The target was a NifU N-terminal domain-containing protein from Actinomycetota, possibly a single domain of it. The site spanned a proline-containing loop near the N-terminus, adjacent strands and an acidic rim of loops and helices.

Target sequence: MDKLSIRIEETPNPNAHRYVLNRQVQEEAKGRFFAADDQPDEPLVLALVQVDGVTNVLLLPNSVTVNKDNERDWKAVDDATLAVIEDHFT

Starting antibody Fv: VH: QVQLQQSGAELVKPGASVKLSCKASGYDISKFFLQWVKQRPGQGLEWIGEILARKSYINYNQKFKGKATLTVDTSSSTAYMQLSSLTSEDSAVYYCANEVGDDIYWGQGTTLTVSS VL: DVVMTQTPLSLPVSLGDQASISCRSSQSLLSSSGSNNLHWYLQKPGQSPKLLIYKVSNRASGVPDRFSGSGSGTDFTLKISRVEAEDLGVYFCSQILSLPATFGGGTKLEIK

Structure prediction before any mutation:
């Protein structure tokens, strides 16, 4: 099994980072949006929406896109998001 | 498909209030930051503020506190901006913009004219 | 507030010319994640602003490769290698690293 790889990409939305994985995170091709108070029951997205400063998450088959509030620092959000993703796949 | 449709042009008298709207189609507007921007000729673009309805979170540019009031009606997927105590300085085109997932979408703008 | 200063305010060109627009910020736009929070918009006559380039050098979808952005810290540049008629309009730089979001005063690209 290949090592988990995660690539952080900038997006046209300045409050979003796209995390591209070599793992499948959802089966359906259509993107799904989750806000923090949607209470999703999938473990990965539930953990992602609970990251401090995260306002919503977009899931695609091989990526997650995390949105933050304007005042939250990207280094902190990236570090927490990476930790959540790494924990999910170990 | 994400689209933002703003309300039509307004002609109002000084001292009145006006409520501008920005209707989203294709998604639940309450999940995402929606922003308002003012554009006057010669003064460029000014950020008014943003609202995230799901978090009851509103940020105003200090310059527009007391002038602008932002709300969202989630059942109609419509954001509103009320402008109070109108003066000629409020004559401008007003845009809404919405941060949805990895992209940002702009409405077509609403022209407000404040004239006696 | 972060002040964004654009030069020139008006840039008359002939079609096919190279164009260069400068944006200077009153504070560094370098985020803690190592990217610069500087974006470029184009507003064509009668239209809303449209994102052209995000985080200095990334072209938005559908933006031709004759547009390029560069810079870091407080000094940023937008270049158009060969101006076409569809490029005419007003260009704005912007930042949202520090609220309130702020915009440059604009550069009008117009035919000589």
């Amino acid at each position: 099994m290949d090592k988990l790889s995660i690539r952080i990409e900038e997006t046209p939305n300045p409050n979003a980072h796209r995390y591209v994985l070599n793992r499948q995170v959802q089966e359906e091709a259509k993107g799904r949006f989750f806000a923090a108070d949607d209470q999703p029951d999938e473990p990965l997205v539930l953990a992602l929406v609970q990251v401090d400063g995260v306002t919503n998450v977009l899931l695609l088959p091989n990526s997650v896109t995390v949105n933050k509030d304007n005042e939250r620092d990207w280094k902190a959000v990236d570090d927490a998001t990476l930790a959540v993703i790494e924990d999910h796949f170990t | 498909q994400v689209q933002l449709q703003q309300s039509g042009a307004e002609l109002v008298k000084p001292g009145a209030s006006v409520k501008l709207s920005c209707k989203a189609s294709g998604y639940d507007i309450s999940k995402f930051f929606l922003q308002w921007v003012k554009q006057r000729p010669g003064q460029g673009l000014e950020w008014i503020g943003e609202i995230l309805a799901r978090k009851s979170y509103i940020n105003y540019n200090q310059k527009f506190k007391g002038k602008a009031t932002l709300t969202v009606d989630t059942s109609s997927s419509t954001a509103y901006m009320q402008l109070s105590s109108l003066t000629s300085e409020d004559s401008a085109v007003y845009y809404c913009a919405n941060e949805v997932g990895d992209d940002i979408y702009w409405g077509q703008g609403t022209t407000l004219t404040v004239s006696s | 507030d972060v002040v964004m200063t654009q030069t020139p305010l008006s840039l008359p060109v002939s079609l096919g010319d190279q164009a260069s627009i400068s944006c200077r910020s009153s504070q560094s736009l370098l985020s803690s994640s190592g990217s610069n929070n500087l974006h470029w918009y184009l507003q064509k006559p009668g239209q809303s602003p449209k994102l052209l380039i995000y985080k200095v050098s990334n072209r938005a979808s559908g933006v031709p490769d004759r547009f390029s952005g560069s810079g870091s810290g407080t000094d940023f540049t937008l270049k158009i290698s060969r101006v076409e008629a569809e490029d005419l309009g007003v260009y704005f730089c912007s930042q949202i690293l520090s609220l309130p979001a702020t915009f440059g005063g604009g550069t009008k690209l117009e035919i000589k």

H: and L: mark the binder's heavy and light chains, each numbered sequentially; unprefixed residues are the target's. Every structure and binding effect here came from a prediction model's assessment of the interface, not from measurement.

## Round 1

L:S32G+L:S33G changed CDR-L1, where L:Ser32 hydrogen-bonded to Asp73 and the Lys75 backbone, and L:Ser33 grazed His17, Trp74 and Asp78. The pair was predicted to favor binding and became the baseline. L:Gly32 bonded to Asp73 through its backbone, while L:Gly33 made only glancing contact. Flexibility may have helped the loop settle, though neither mutation was tested alone.

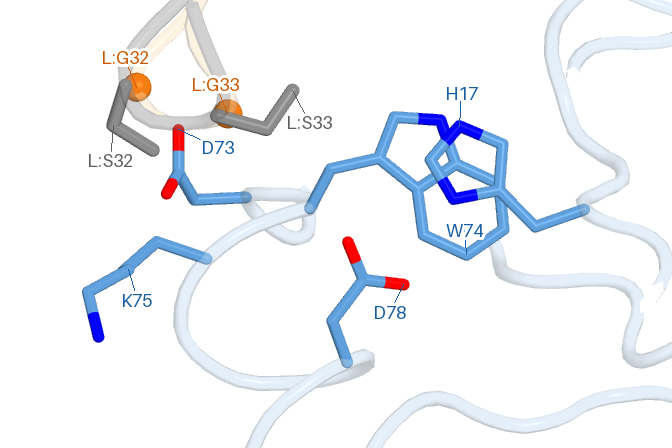
L:S32G+L:S33G near Asp73, Trp74 and Lys75, with old side chains gray, new ones orange and target residues blue. Here and below, any dashes link polar atoms that lie close in one sampled model; some don't hold up in repeat predictions, and the text doesn't count them.

## Round 2

L:Y54V replaced a framework tyrosine lying against Glu10, Thr11 and Pro12. The predicted result was much worse. The model could not place the binder reliably, probably because valine cannot cover that loop as a broad ring does.

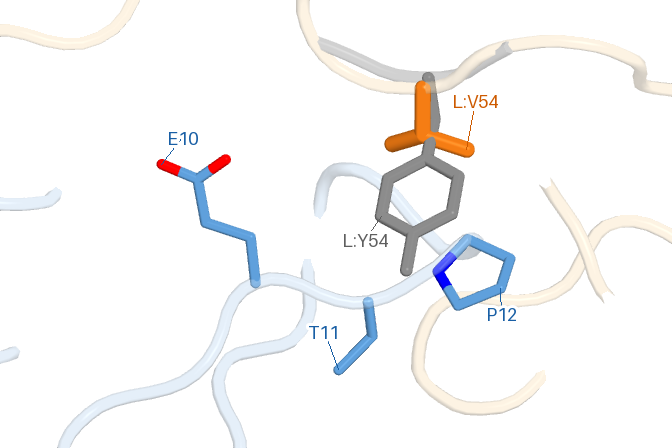
L:Y54V overlaid on the baseline's pose, beside Glu10, Thr11 and Pro12.

## Round 3

H:D102N altered a CDR-H3 aspartate that had backbone hydrogen bonds with Thr11 and Asn13 and a salt bridge to Arg18. The model rated it above the baseline, and it was kept. Asparagine gave up the salt bridge but retained the backbone bonds and added packing and a hydrogen bond with Thr65, which apparently more than compensated.

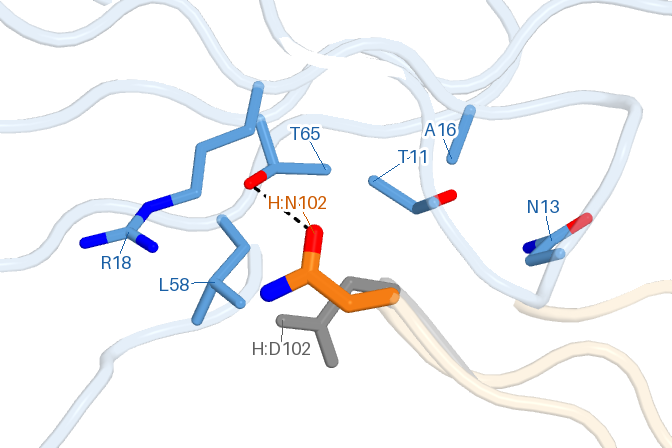
H:D102N among Thr11, Asn13, Arg18 and Thr65.

## Round 4

L:L30V shortened a CDR-L1 residue with no stable target contact. The variant was predicted to bind equally well, leaving the baseline in place. Valine did not engage the target either.

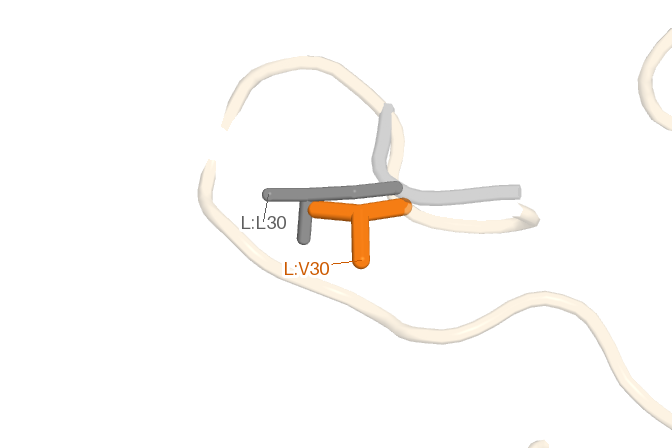
L:L30V, with no target residue close enough to draw.

## Round 5

H:E99L replaced a CDR-H3 glutamate that rested on Asn13 and hydrogen-bonded to Asn15. The computed verdict was essentially unchanged binding, and it was not kept. Leucine lay against both asparagines and H:Ile104 picked up Pro12, plausibly offsetting the lost bond.

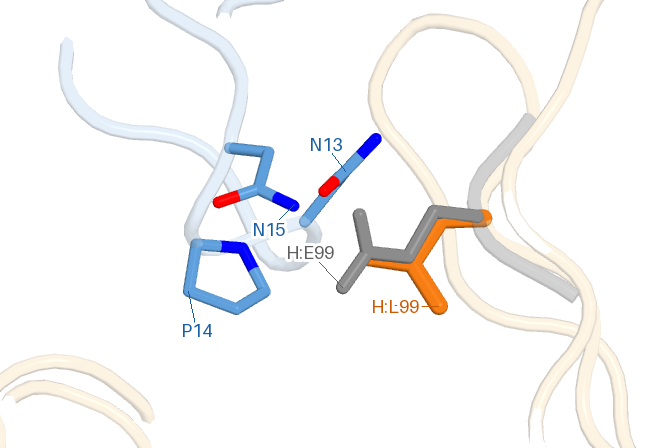
H:E99L beside Asn13, Pro14 and Asn15.

## Round 6

H:F33L+H:G101A changed a CDR-H1 ring resting on Asp69 and a CDR-H3 glycine whose backbone bonded to Asn13 and Asn67. Together they were predicted to disfavor binding strongly. H:Ala101 kept those bonds, but H:Leu33 left Asp69, and H:Lys31 and H:Val100 lost contact with target Phe33. Either the missing ring or the added methyl could have been responsible.

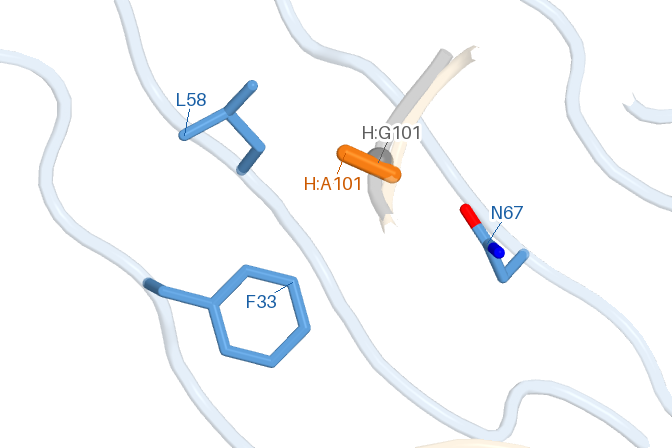
H:G101A near target Phe33, Leu58 and Asn67.

## Round 7

H:E99L+H:N102E+L:G33D retried leucine at the Asn13/Asn15 contact, replaced the asparagine touching Thr11, Asn13 and Thr65, and changed a glycine skimming Asp73, Trp74 and Lys75. The prediction was better, and this became the baseline.

H:Glu102 bridged to Arg18, held Thr65 and reached Leu58, its length seemingly combining the advantages of aspartate and asparagine. L:Asp33 bonded to His17 and packed against Trp74, despite like charges nearby at Glu10 and Asp78. H:Leu99 stayed on Asn13. Since leucine alone had been neutral, the other two were likelier contributors, but neither was isolated.

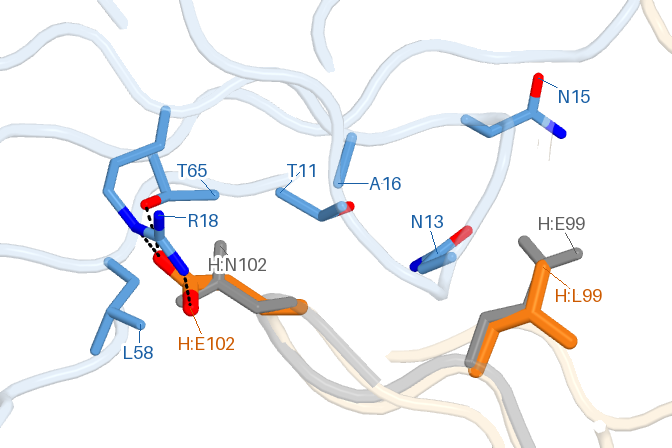
H:N102E+H:E99L with Asn13, Asn15, Arg18, Leu58 and Thr65.

## Round 8

H:R54K swapped a CDR-H2 arginine salt-bridged to Asp37 and Asp38. Its predicted binding was on par with the baseline, which stood. Lysine made both bridges, suggesting that either cation would serve.

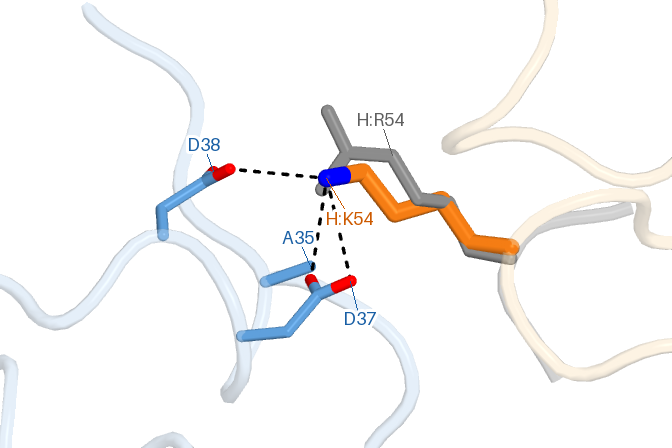
H:R54K beside Ala35, Asp37 and Asp38.

## Round 9

H:Y57F+L:Y54N changed a CDR-H2 tyrosine brushing Glu71 and the tyrosine covering Glu10 to Pro12. The variant was modelled as a far weaker binder. H:Phe57 had no lasting contact, and L:Asn54 traded the ring's packing for a bond to the Thr11 backbone. Given round 2, I suspected the light-chain change.

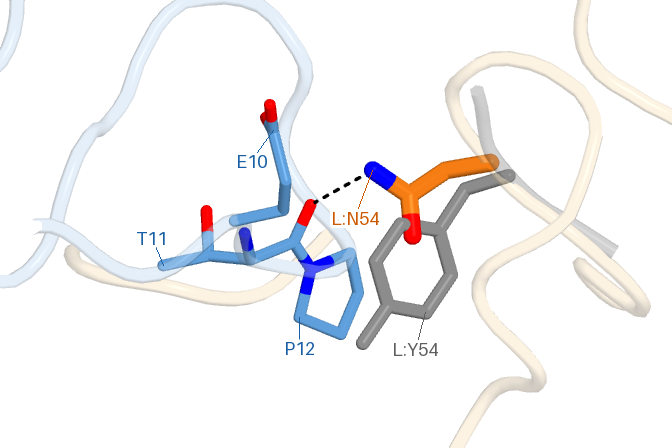
L:Y54N beside Glu10, Thr11 and Pro12.

## Round 10

L:I96F enlarged a CDR-L3 residue touching Pro14 and Asn70. The predicted verdict was little change, so the baseline stayed. Phenylalanine kept Pro14 and bonded to Asn70 through its backbone, while H:Glu50 lost its bond to Asn70, perhaps an even trade.

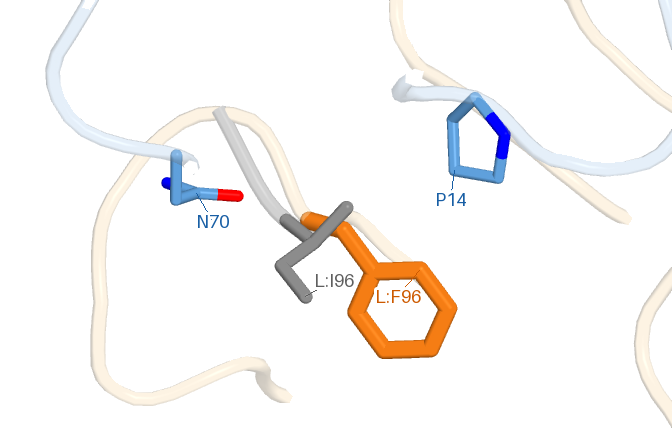
L:I96F with Pro14 and Asn70.

## Round 11

H:E102D+L:G32E+L:D33S changed the glutamate spanning Arg18, Leu58 and Thr65, the glycine bonded to Asp73, and the aspartate on His17 and Trp74. The combination was predicted to disfavor binding. H:Asp102 kept Arg18 but fell short of Leu58 and Thr65, L:Glu32 put negative charge beside Asp73, and L:Ser33 lost His17. Any of these could have contributed.

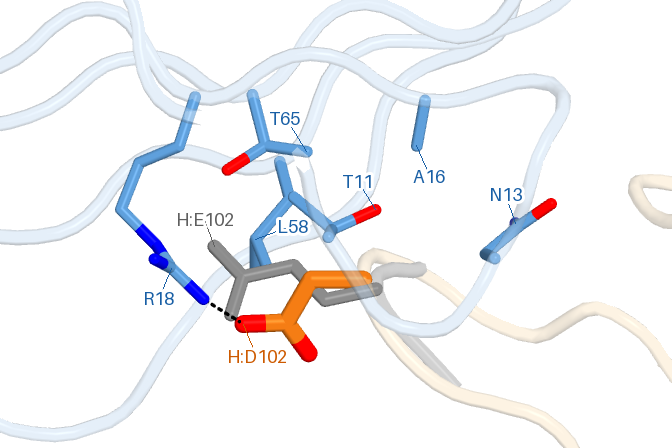
H:E102D among Arg18, Leu58 and Thr65.

## Round 12

H:F32L+L:Y54H replaced a CDR-H1 ring lying on target Phe33 and Asn56, along with the tyrosine over Glu10 to Pro12. The computed outcome was much worse. L:His54 preserved the packing and bonded to the Thr11 backbone, whereas H:Leu32 lost Asn56 and neighboring H:Lys31 lost its bonds to Phe33 and Asn56. That hinted at the heavy-chain mutation without clearing histidine.

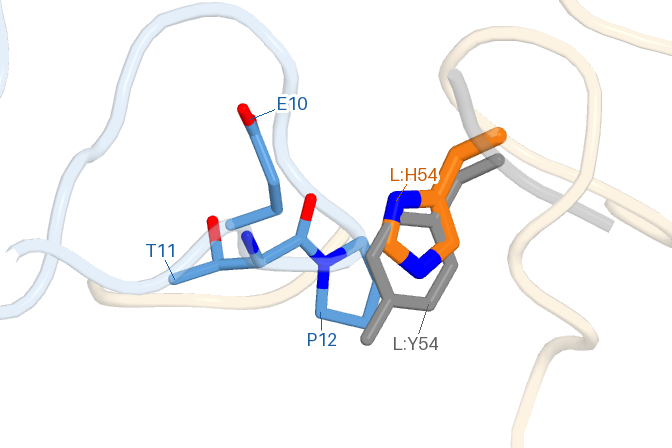
L:Y54H beside Glu10, Thr11 and Pro12.

## Round 13

L:S31V replaced a CDR-L1 serine just brushing Asp73 and Trp74. The model put it level with the baseline, and it was not adopted. Valine settled against Trp74, but L:Lys55 lost Pro14 and L:Ile96 lost Asn70, possibly cancelling the gain.

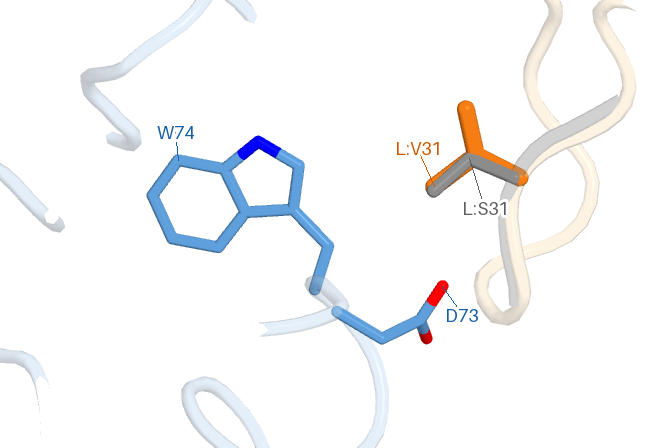
L:S31V near Asp73 and Trp74.

## Round 14

H:V100A trimmed a CDR-H3 valine that only grazed Asn13 and target Phe33. The variant was predicted to be a weaker binder. Alanine grazed Asn13 alone. Such faint contacts hardly explained the drop; valine may have supported the loop's shape.

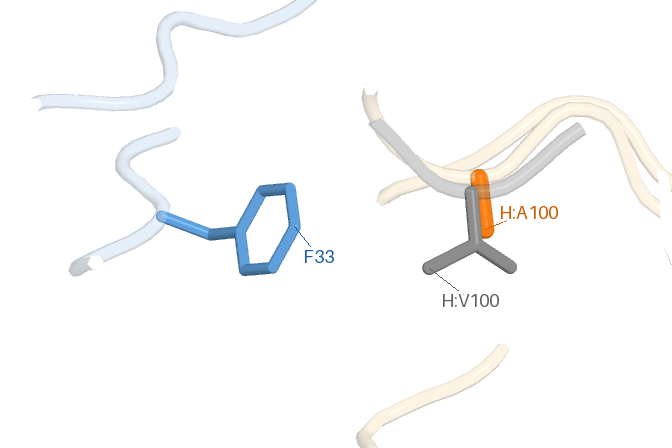
H:V100A near target Phe33.

## Round 15

L:N58D changed a CDR-L2 asparagine hydrogen-bonded to Glu10. The computed verdict was about the same binding, and the baseline remained. Aspartate scarcely met Glu10, but L:Lys55 exchanged its His17 bond for a Glu10 salt bridge, which may have compensated.

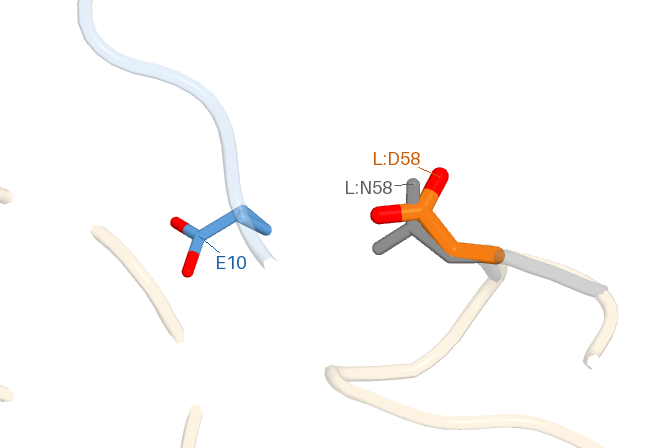
L:N58D near Glu10.

## Round 16

H:F33Q+H:I104K+L:N58R replaced the ring on Asp69, a CDR-H3 isoleucine against Pro12 and Asn13, and the asparagine bonded to Glu10. The trio was predicted to disfavor binding severely. No trustworthy complex emerged. Turning two hydrophobic contacts polar was a plausible cause, but blame could not be divided.

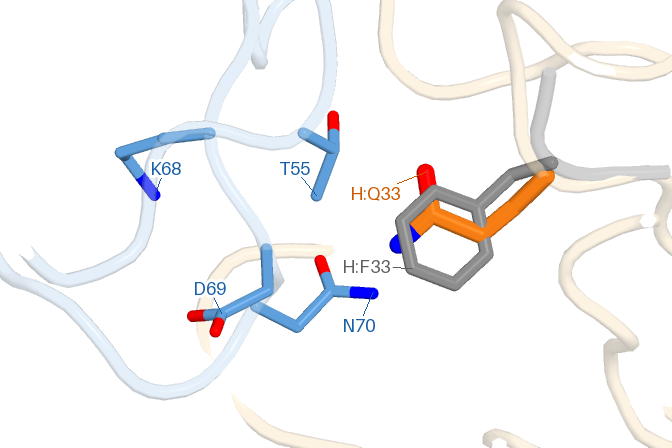
H:F33Q overlaid on the baseline's pose, near Thr55, Asp69 and Asn70.

## Round 17

H:F33T+H:E102V+L:Y54I put branched side chains in place of the ring on Asp69, the glutamate at Arg18 and Thr65, and the tyrosine over Pro12. The prediction was far worse, with no dependable binding mode. Given round 2, losing the tyrosine alone might have sufficed.

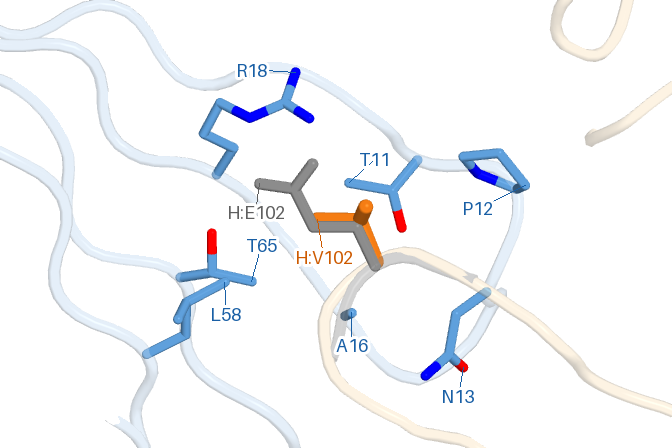
H:E102V among Thr11, Arg18, Leu58 and Thr65.

## Round 18

H:F32K replaced the ring against target Phe33 and Asn56. Predicted binding fell far below the baseline. The model found no convincing arrangement. With round 12, this suggested a need for an aromatic face, which neither lysine nor leucine offers.

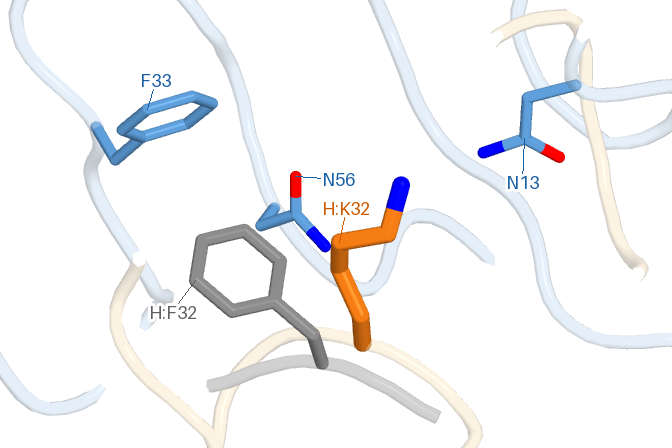
H:F32K overlaid on the baseline's pose, near Asn13, Phe33 and Asn56.

## The overall result

The best design came from round 7 and carried H:E99L+H:D102E+L:S32G+L:S33D relative to the start. It was predicted to bind far better than the starting Fv, with a confidently modelled interface.

Final sequence: VH: QVQLQQSGAELVKPGASVKLSCKASGYDISKFFLQWVKQRPGQGLEWIGEILARKSYINYNQKFKGKATLTVDTSSSTAYMQLSSLTSEDSAVYYCANLVGEDIYWGQGTTLTVSS VL: DVVMTQTPLSLPVSLGDQASISCRSSQSLLSGDGSNNLHWYLQKPGQSPKLLIYKVSNRASGVPDRFSGSGSGTDFTLKISRVEAEDLGVYFCSQILSLPATFGGGTKLEIK

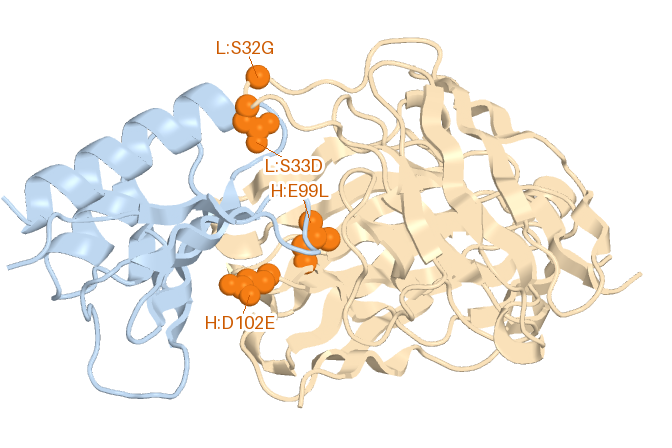
The final complex, with the target pale blue, the binder pale orange and side chains differing from the start as orange spheres.

The predictions favored two aromatic anchors, L:Tyr54 over Glu10 to Pro12 and H:Phe32 against target Phe33 and Asn56. H:Phe33 on Asp69 also looked worth keeping, though it was never mutated alone. In CDR-H3 they favored backbone bonding to Asn13, valine over alanine at H:100, and a polar side chain at H:102 that reached Thr65, with glutamate also engaging Arg18 and Leu58.

At the rim, either arginine or lysine at H:54 suited Asp37 and Asp38, and the best CDR-L1 had glycine beside Asp73 and aspartate at His17. H:99, L:30, L:31, L:58 and L:96 tolerated the single substitutions tried. The predictions argued against replacing the aromatic anchors, shrinking H:Val100 and, less certainly, placing an acid against Asp73 or a lysine at H:104 beside Pro12.